Mutating a minibinder against a bacterial DUF5655 protein

The binder covers a mostly helical surface of a bacterial DUF5655 domain-containing protein, where leucine, valine and phenylalanine side chains lie alongside charged ones.

Target sequence: MALRDAVKTPAGARLFAEGLFEFLHGSGTLERKFNRWVEIVAELPRKQTRVLTWPLVTVFGFIAQPDTHMFLKPNVTRIAAREYGFEFAYRSRSSWETYASLLEFAVTVERDLRTWERAT

The 65-residue starting binder meets this surface with two helices and their connecting loop.

Starting sequence: MTREEREGYEEFLEIFRDYKSGKRPVPPPDPALVFEFVDMAIEALERALREDREAERRARRRRRR

Co-folded model of the target and the binder:
């Protein structure tokens, strides 16, 4: 609603679309693409301060490339990591450190599941 | 806009529209919040493609002048 105003202008729409394309299809390291994407999301006007930046930053990659990207809902993920025994490097400010930690958590769980399945 | 970019934007539109309609089998992480974000992405992609078509029309008119 308030966030949609950011893409009602040609410039805002172009910034968003180009940023998303570079994030998902661009060359370069995932870290550089992620940091650029966070900058673009941070430039979007936000009327509601309670909209979590982590869900906005991570939802599009997860829907488009679920094998590569993860969706971060901070409360759910922090509880799951704690219960799994994974040290999740969470910061509320969107950062590569947290996203990289999230991806490592996902890889760790996937690897463990494959190991357990082979053992049966 | 390059052909690859245009094709990528159209790919994203299909993905996000299919997600909203339920045709794309990705577990919804939080439907109420996510649908607002997905609507924003659809609008941005549609507008970016519209701008590309308008820019192409302007370039064709310049060649005829």
């Amino acid at each position: 609603m308030a966030l949609r105003d950011a893409v009602k202008t040609p410039a805002g729409a172009r910034l968003f679309a180009e940023g998303l394309f570079e994030f998902l299809h661009g060359s370069g390291t995932l870290e550089r693409k992620f940091n650029r994407w966070v900058e673009i999301v941070a430039e979007l006007p936000r009327k509601q301060t309670r909209v979590l930046t982590w869900p906005l930053v991570t939802v599009f990659g997860f829907i488009a490339q679920p094998d590569t990207h993860m969706f971060l809902k901070p409360n759910v993920t922090r509880i799951a990591a704690r219960e799994y025994g994974f040290e999740f490097a969470y910061r509320s400010r969107s950062s590569w450190e947290t996203y990289a930690s999230l991806l490592e958590f996902a890889v760790t769980v996937e690897r463990d599941l494959r190991t357990w399945e082979r053992a049966t | 806009m390059t052909r690859e970019e245009r094709e990528g934007y159209e790919e994203f539109l299909e993905i996000f529209r299919d997600y909203k309609s339920g045709k794309r089998p990705v577990p919804p992480p939080d439907p109420a919040l996510v649908f607002e974000f997905v609507d924003m992405a659809i609008e941005a992609l549609e507008r970016a493609l519209r701008e590309d078509r308008e820019a192409e029309r302007r370039a064709r008119r310049r060649r005829r002048r």

All structures and binding outcomes here are computed, and none has been measured. Each mutant is made from the parent, the best design so far. Mutated residues always belong to the binder.

1. Does p.Phe12Leu + p.Glu43Met strengthen the binder's modelled hold? Phe12, in helix 1, lies against target Leu20, Phe21, Leu24 and His25, and Glu43, in helix 2, against target Val7. No, predicted binding gets weaker, and the parent stays. Met43 adds target Arg4 and Lys8, but Leu12 misses Leu20. The smaller side chain may fill this patch less well, although either mutation could be responsible.

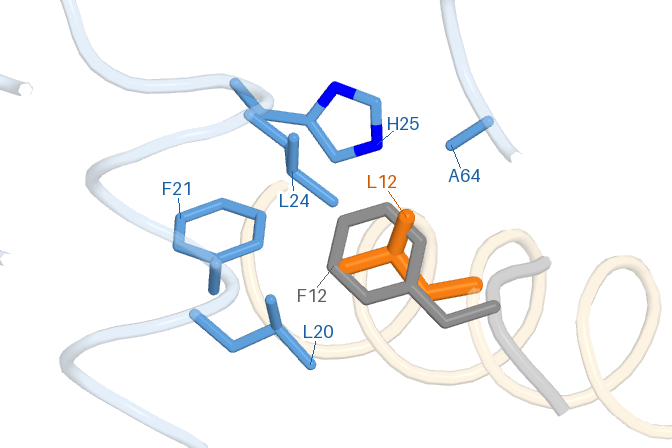
p.Phe12Leu, with the old side chain gray, the new one orange, and target Leu20, Phe21, Leu24 and His25 blue. Only one of the repeated predictions is pictured each time, with dashes for its possible hydrogen bonds; the text counts only contacts that most of the models share.

2. Is p.Phe16Leu + p.Glu51Met expected to bind more tightly than the parent? Phe16, in helix 1, touches target Leu20, Phe60 and Ile63, and Glu51, in helix 2, touches target Pro10. No, it is predicted to bind about as tightly, and is not kept. Leu16 retains only Ile63, while Met51 adds target Arg14. Binder Phe12 trades target Phe21 and His25 for Phe60 and Ala64, perhaps covering for the missing ring.

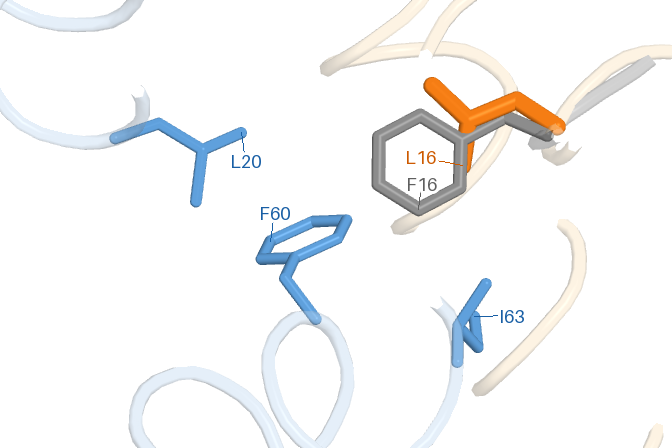
p.Phe16Leu beside target Leu20, Phe60 and Ile63.

3. If we swap in p.Glu51Asp, shortening the side chain that rests on target Pro10, is the binder predicted to hold on any differently? Not really; the modelled hold is much the same, and the parent stays. Asp51 only grazes the proline, which suggests that this contact contributes little.

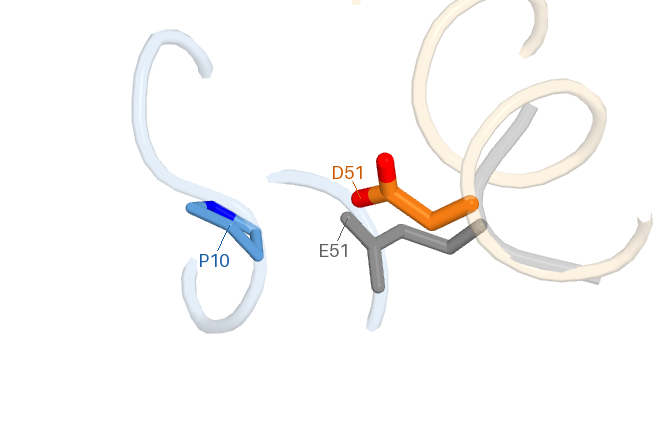
p.Glu51Asp beside target Pro10.

4. Does p.Val26Met + p.Arg47Asp strengthen computed binding? Val26, in the loop, touches target Phe62. Arg47, in helix 2, hydrogen-bonds to the backbone of target Val7 and Lys8 and lies along Lys8, Thr9, Pro10 and Ala13. No, predicted binding gets far weaker, and the mutant is dropped. It cannot be placed reliably on the target. Aspartate lacks arginine's reach and hydrogen-bond donors, a plausible cause, though Met26 may contribute.

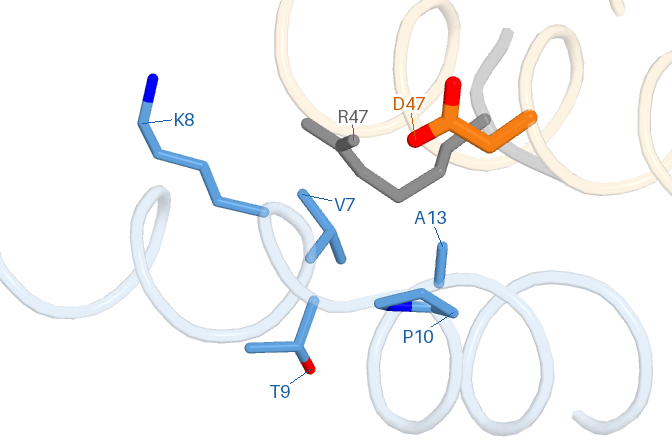
p.Arg47Asp beside target Val7, Lys8, Thr9, Pro10 and Ala13.

5. Is p.Glu36Arg + p.Leu45Gly predicted to bind more tightly than the parent? Both sites are in helix 2, where Glu36 only brushes target Arg4, and Leu45 target Ala17. No, it is expected to bind far less tightly, and the parent stays. No dependable bound arrangement emerges. Such faint contacts do not explain the loss, but glycine may destabilize the helix, or the new arginine may repel target Arg4.

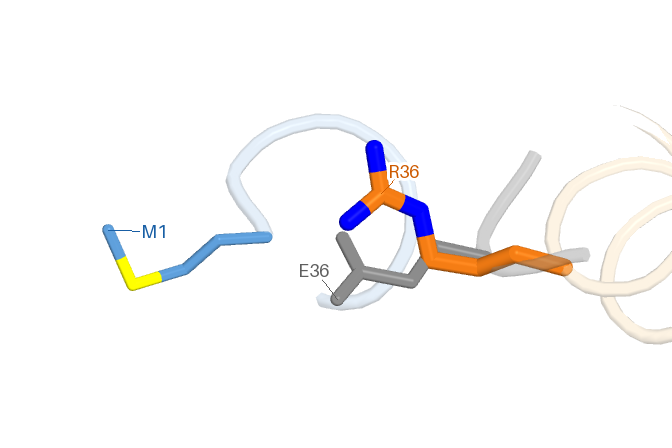
p.Glu36Arg shown with target Met1.

6. If we swap in p.Ala44Leu, where helix 2 sits against target Val7, Ala13 and Phe16, does the modelled hold change? Yes, the binder is predicted to lose much of its hold, so alanine stays. The mutant has no trustworthy placement. Alanine's methyl group probably lets the helix approach more closely than leucine allows.

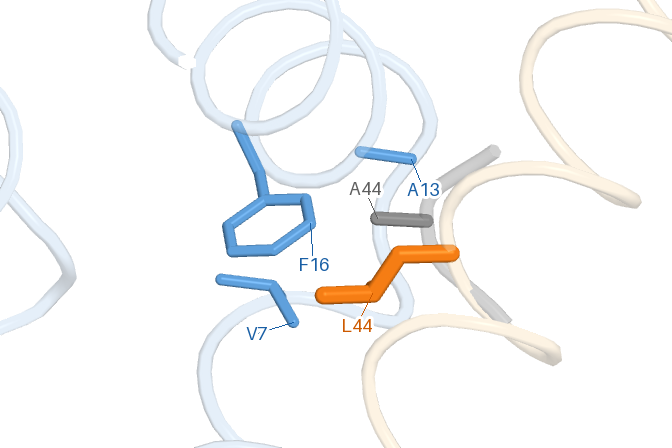
p.Ala44Leu beside target Val7, Ala13 and Phe16.

7. Does p.Glu4Arg + p.Ala41Leu strengthen the computed hold? Glu4, in helix 1, hardly reaches target Phe21, while Ala41, in helix 2, touches target Phe16 and Phe60. Yes, predicted binding strengthens, and this becomes the parent. Binder Arg4 lies against Phe21 and hydrogen-bonds to the backbone of target His25, and Leu41 adds target Leu20. Binder Glu5 also gains a salt bridge to target Arg14. Fuller hydrophobic packing and the new polar contacts may both help, so neither mutation can take sole credit.

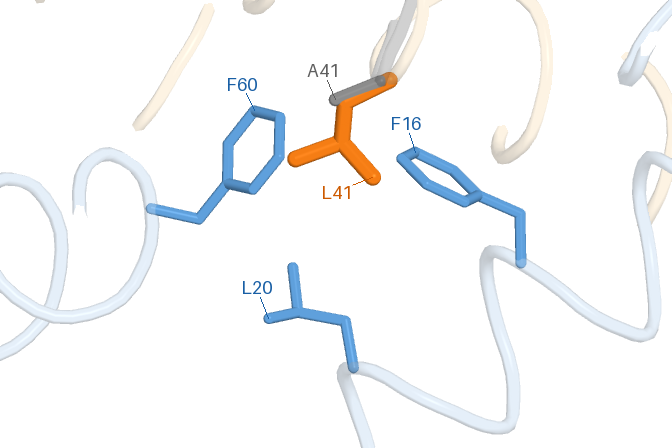
p.Ala41Leu beside target Phe16, Leu20 and Phe60.

8. Is p.Phe12Leu alone predicted to bind more tightly than the new parent, whose Phe12 still touches target Leu20, Phe21, Leu24 and His25? No, computed binding is far weaker, and Phe12 stays. Leucine loses both target leucines, and binder Arg4, Glu5 and Tyr9 each lose a contact. The broad aromatic ring probably helps seat this whole stretch of helix 1.

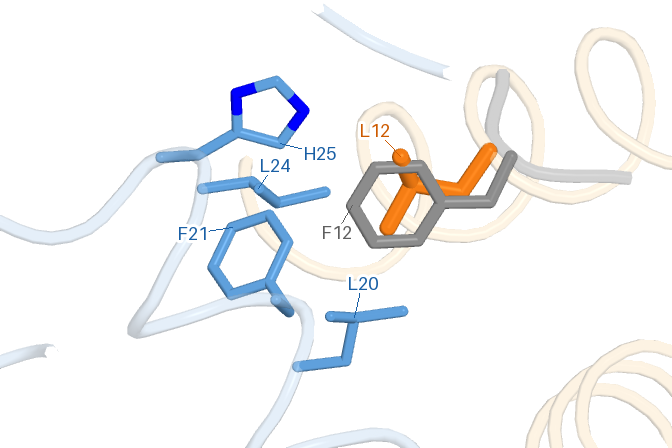
p.Phe12Leu beside target Leu20, Phe21, Leu24 and His25.

9. If we swap in p.Val34Ala, trimming a helix 2 residue that touches target Val59, is the binder expected to hold on differently? Yes, it is predicted to hold on better, and Ala34 is carried forward. Alanine scarcely meets Val59, so the contacts do not explain the gain. A smaller side chain might relieve crowding.

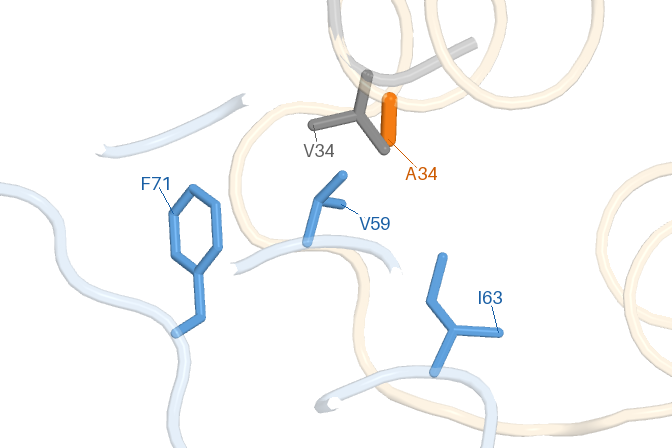
p.Val34Ala beside target Val59, Ile63 and Phe71.

10. Does p.Tyr9Leu + p.Pro27Val strengthen predicted binding? Tyr9, in helix 1, touches target Ala17, Glu18 and Phe21 and hydrogen-bonds to the Glu18 backbone. Pro27, in the loop, skims target Phe62. Yes, modelled binding strengthens, and both mutations enter the parent. Leu9 keeps only Ala17 and Val27 remains marginal, but binder Val26 gains target Pro66, and binder Pro28 gains target Phe62 and Ile63. Removing a proline may let the loop settle closer, although Leu9 could also contribute.

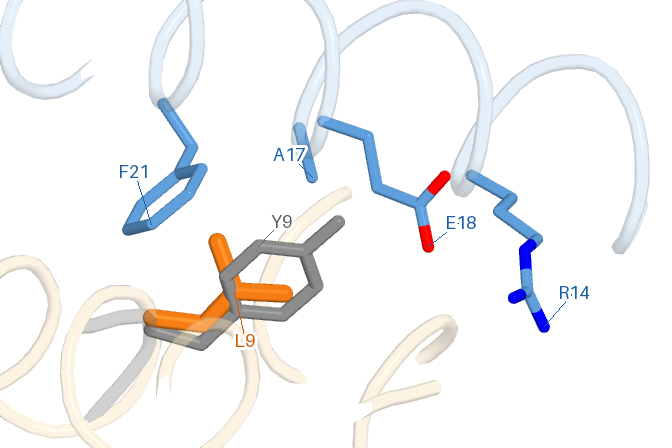
p.Tyr9Leu beside target Arg14, Ala17, Glu18 and Phe21.

11. Is p.Leu9Met + p.Arg24Tyr expected to bind more tightly than the parent? Leu9 touches target Ala17, and Arg24, in the loop, hydrogen-bonds to the backbone of target Ile63 and Ala64. No, it is predicted to bind less tightly, and is set aside. Met9 adds target Glu18. Tyr24 rests on Ile63 and bonds to its backbone, but loses Ala64. One hydroxyl may be a poor substitute for arginine's several donors, though methionine may share the blame.

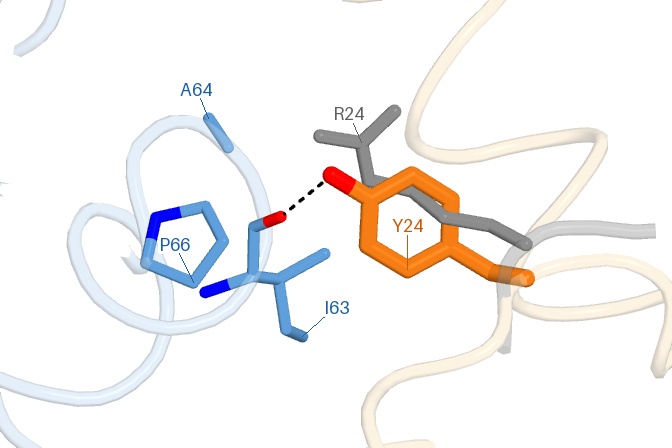
p.Arg24Tyr beside target Ile63, Ala64 and Pro66.

12. If we swap in p.Gly8Tyr + p.Phe37Trp, does the computed hold change? Gly8, in helix 1, grazes target Phe21, and Phe37, in helix 2, nestles among target Leu3, Leu52, Pro55, Leu56, Val59 and Phe60. Yes, the predicted hold falls sharply, and the parent stays. Tyr8 meets target Phe21 and His25, while Trp37 loses Leu52 and binder Arg4 loses Phe21. Either bulky ring could be displacing its neighbours.

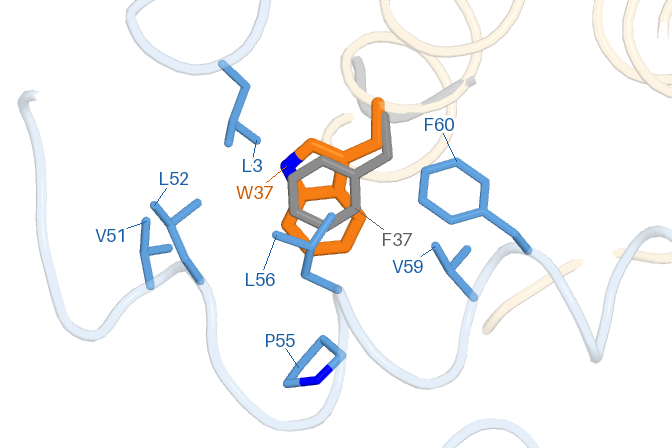
p.Phe37Trp among target Leu3, Leu52, Pro55, Leu56, Val59 and Phe60.

13. Does p.Leu41Phe strengthen predicted binding where leucine meets target Phe16, Leu20 and Phe60? No, computed binding gets weaker, and Leu41 stays. The ring keeps those partners and adds target Ala17, but binder Met40 loses target Leu44, and binder Ala44 loses target Phe16. The extra bulk may lift neighbouring parts of helix 2 away.

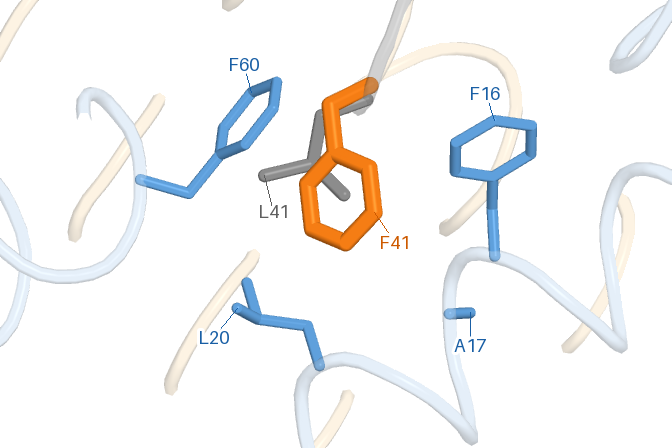
p.Leu41Phe beside target Phe16, Ala17, Leu20 and Phe60.

14. Is p.Arg4Asn + p.Arg24Pro predicted to bind more tightly than the parent? Binder Arg4 touches target Phe21 and bonds to the His25 backbone, and Arg24 bonds to the backbone of target Ile63 and Ala64. No, it is expected to bind far less tightly, and is discarded. Its position on the target is uncertain. Asparagine is short and proline cannot donate a hydrogen bond, so either attachment, or both, may be lost.

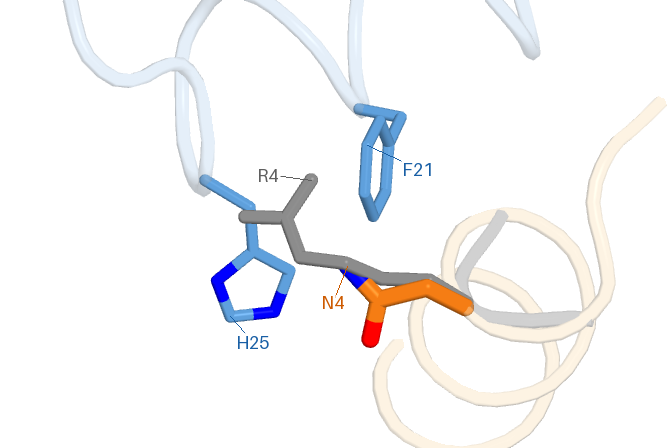
p.Arg4Asn beside target Phe21 and His25.

15. If we swap in p.Glu11Met, at a helix 1 site that only brushes target His25, is the binder predicted to hold on differently? Yes, its modelled hold weakens, and Glu11 stays. Met11 finds no lasting partner, while binder Val26 loses target Pro66 and binder Phe37 loses target Leu52. The local contacts offer no clear reason for these distant losses.

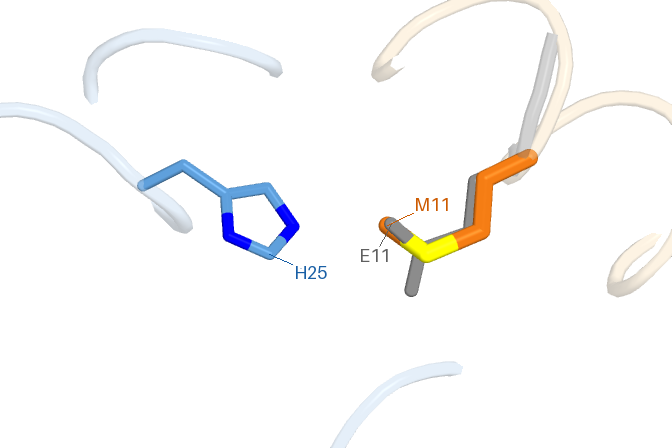
p.Glu11Met beside target His25.

16. Does p.Leu9Lys + p.Asp30Val strengthen the modelled hold? Leu9 rests on target Ala17, and Asp30, in the loop, lightly touches target Lys73. No, predicted binding gets far weaker, and the parent stays. The complex is too uncertain to assign contacts. Lysine puts a charge at a nonpolar contact and valine removes one that complements Lys73, and either could be costly.

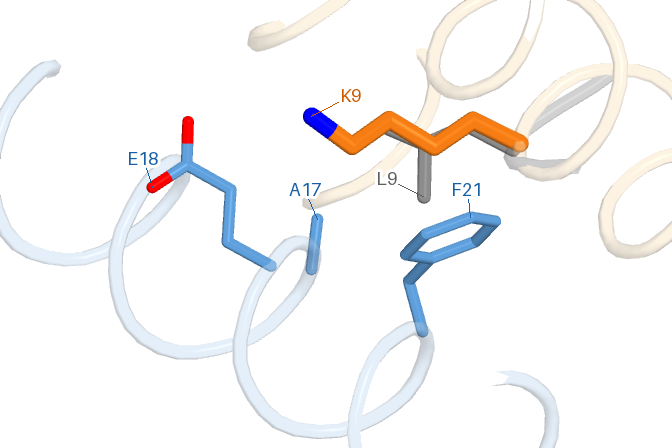
p.Leu9Lys beside target Ala17, Glu18 and Phe21.

17. Is p.Met40Ile + p.Arg47Val expected to bind more tightly than the parent? Met40, in helix 2, touches target Leu3, Arg4, Val7, Phe16 and Leu44, and Arg47 bonds to the target Val7 backbone and lies along Lys8 to Pro10 and Ala13. No, it is predicted to bind about as tightly, and is not kept. Ile40 loses Phe16 and Leu44, and Val47 retains only Ala13. New contacts, including a salt bridge from binder Asp30 to target Lys73, may compensate. Arg47 thus seems replaceable, which points to the aspartate itself, or Met26, in mutant 4.

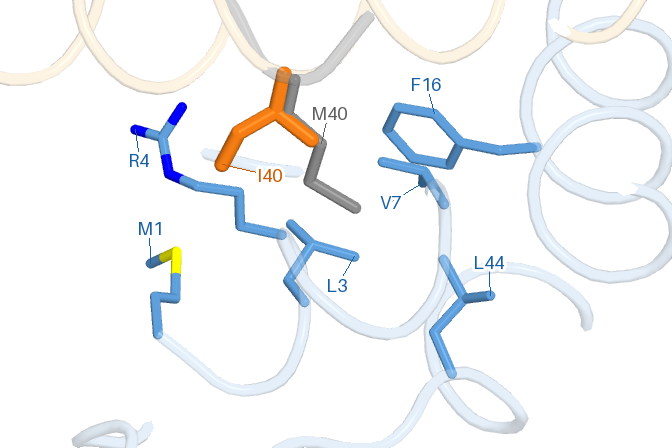
p.Met40Ile beside target Leu3, Arg4, Val7, Phe16 and Leu44.

18. If we swap in p.Asp39His + p.Ala44Leu, does the modelled hold change? Asp39, in helix 2, hardly meets target Arg4, and Ala44 sits against target Val7, Ala13 and Phe16. Yes, the predicted hold is far weaker, and the parent stays. His39 has no stable partner. Leu44 adds target Ala17, but binder Met40 loses Val7 and binder Pro28 loses target Ile63. Mutant 6 suggests that leucine's bulk is the main problem.

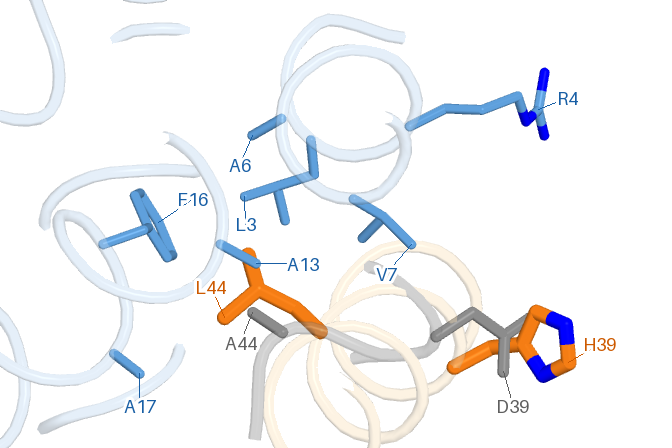
p.Asp39His + p.Ala44Leu beside target Arg4, Val7, Ala13, Phe16 and Ala17.

The best design overall is mutant 10, which carries p.Glu4Arg + p.Tyr9Leu + p.Pro27Val + p.Val34Ala + p.Ala41Leu. Its interface is modelled with confidence, and it is predicted to bind far better than the starting design.

Final sequence: MTRREREGLEEFLEIFRDYKSGKRPVVPPDPALAFEFVDMLIEALERALREDREAERRARRRRRR

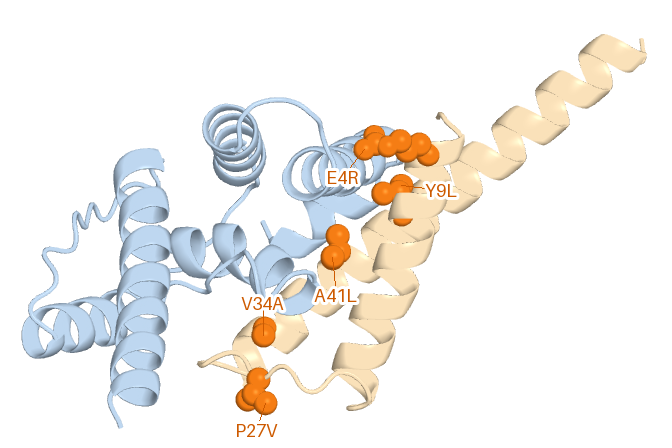
The final complex, with the target pale blue, the binder pale orange, and side chains that differ from the start as orange spheres.

The predictions favor a hydrophobic face with carefully sized side chains. On the binder, this means Phe12 against target Leu20, Phe21, Leu24 and His25, leucine rather than phenylalanine at 41 against target Phe16, Leu20 and Phe60, and small alanines at 34 and 44. Binder Phe37 fills the patch around target Leu56 and Val59, although it is never mutated alone.

Around this core, the favored design uses Arg4 and Arg24 to hydrogen-bond to the target backbone, Leu9 to cover target Ala17, and a loop containing Val27 that lies against target Phe62, Ile63 and Pro66. These preferences rest on paired mutations and are less certain. Binder positions 16, 40, 47 and 51 tolerate some change.

The predictions argue most directly against leucine at 12 or 44, phenylalanine at 41 and methionine at 11. Paired mutations also suggest avoiding larger rings at 8 and 37, lysine at 9, proline at 24, glycine at 45 and aspartate at 47. On this surface, a side chain that gains a contact is often disfavored when its neighbours lose theirs.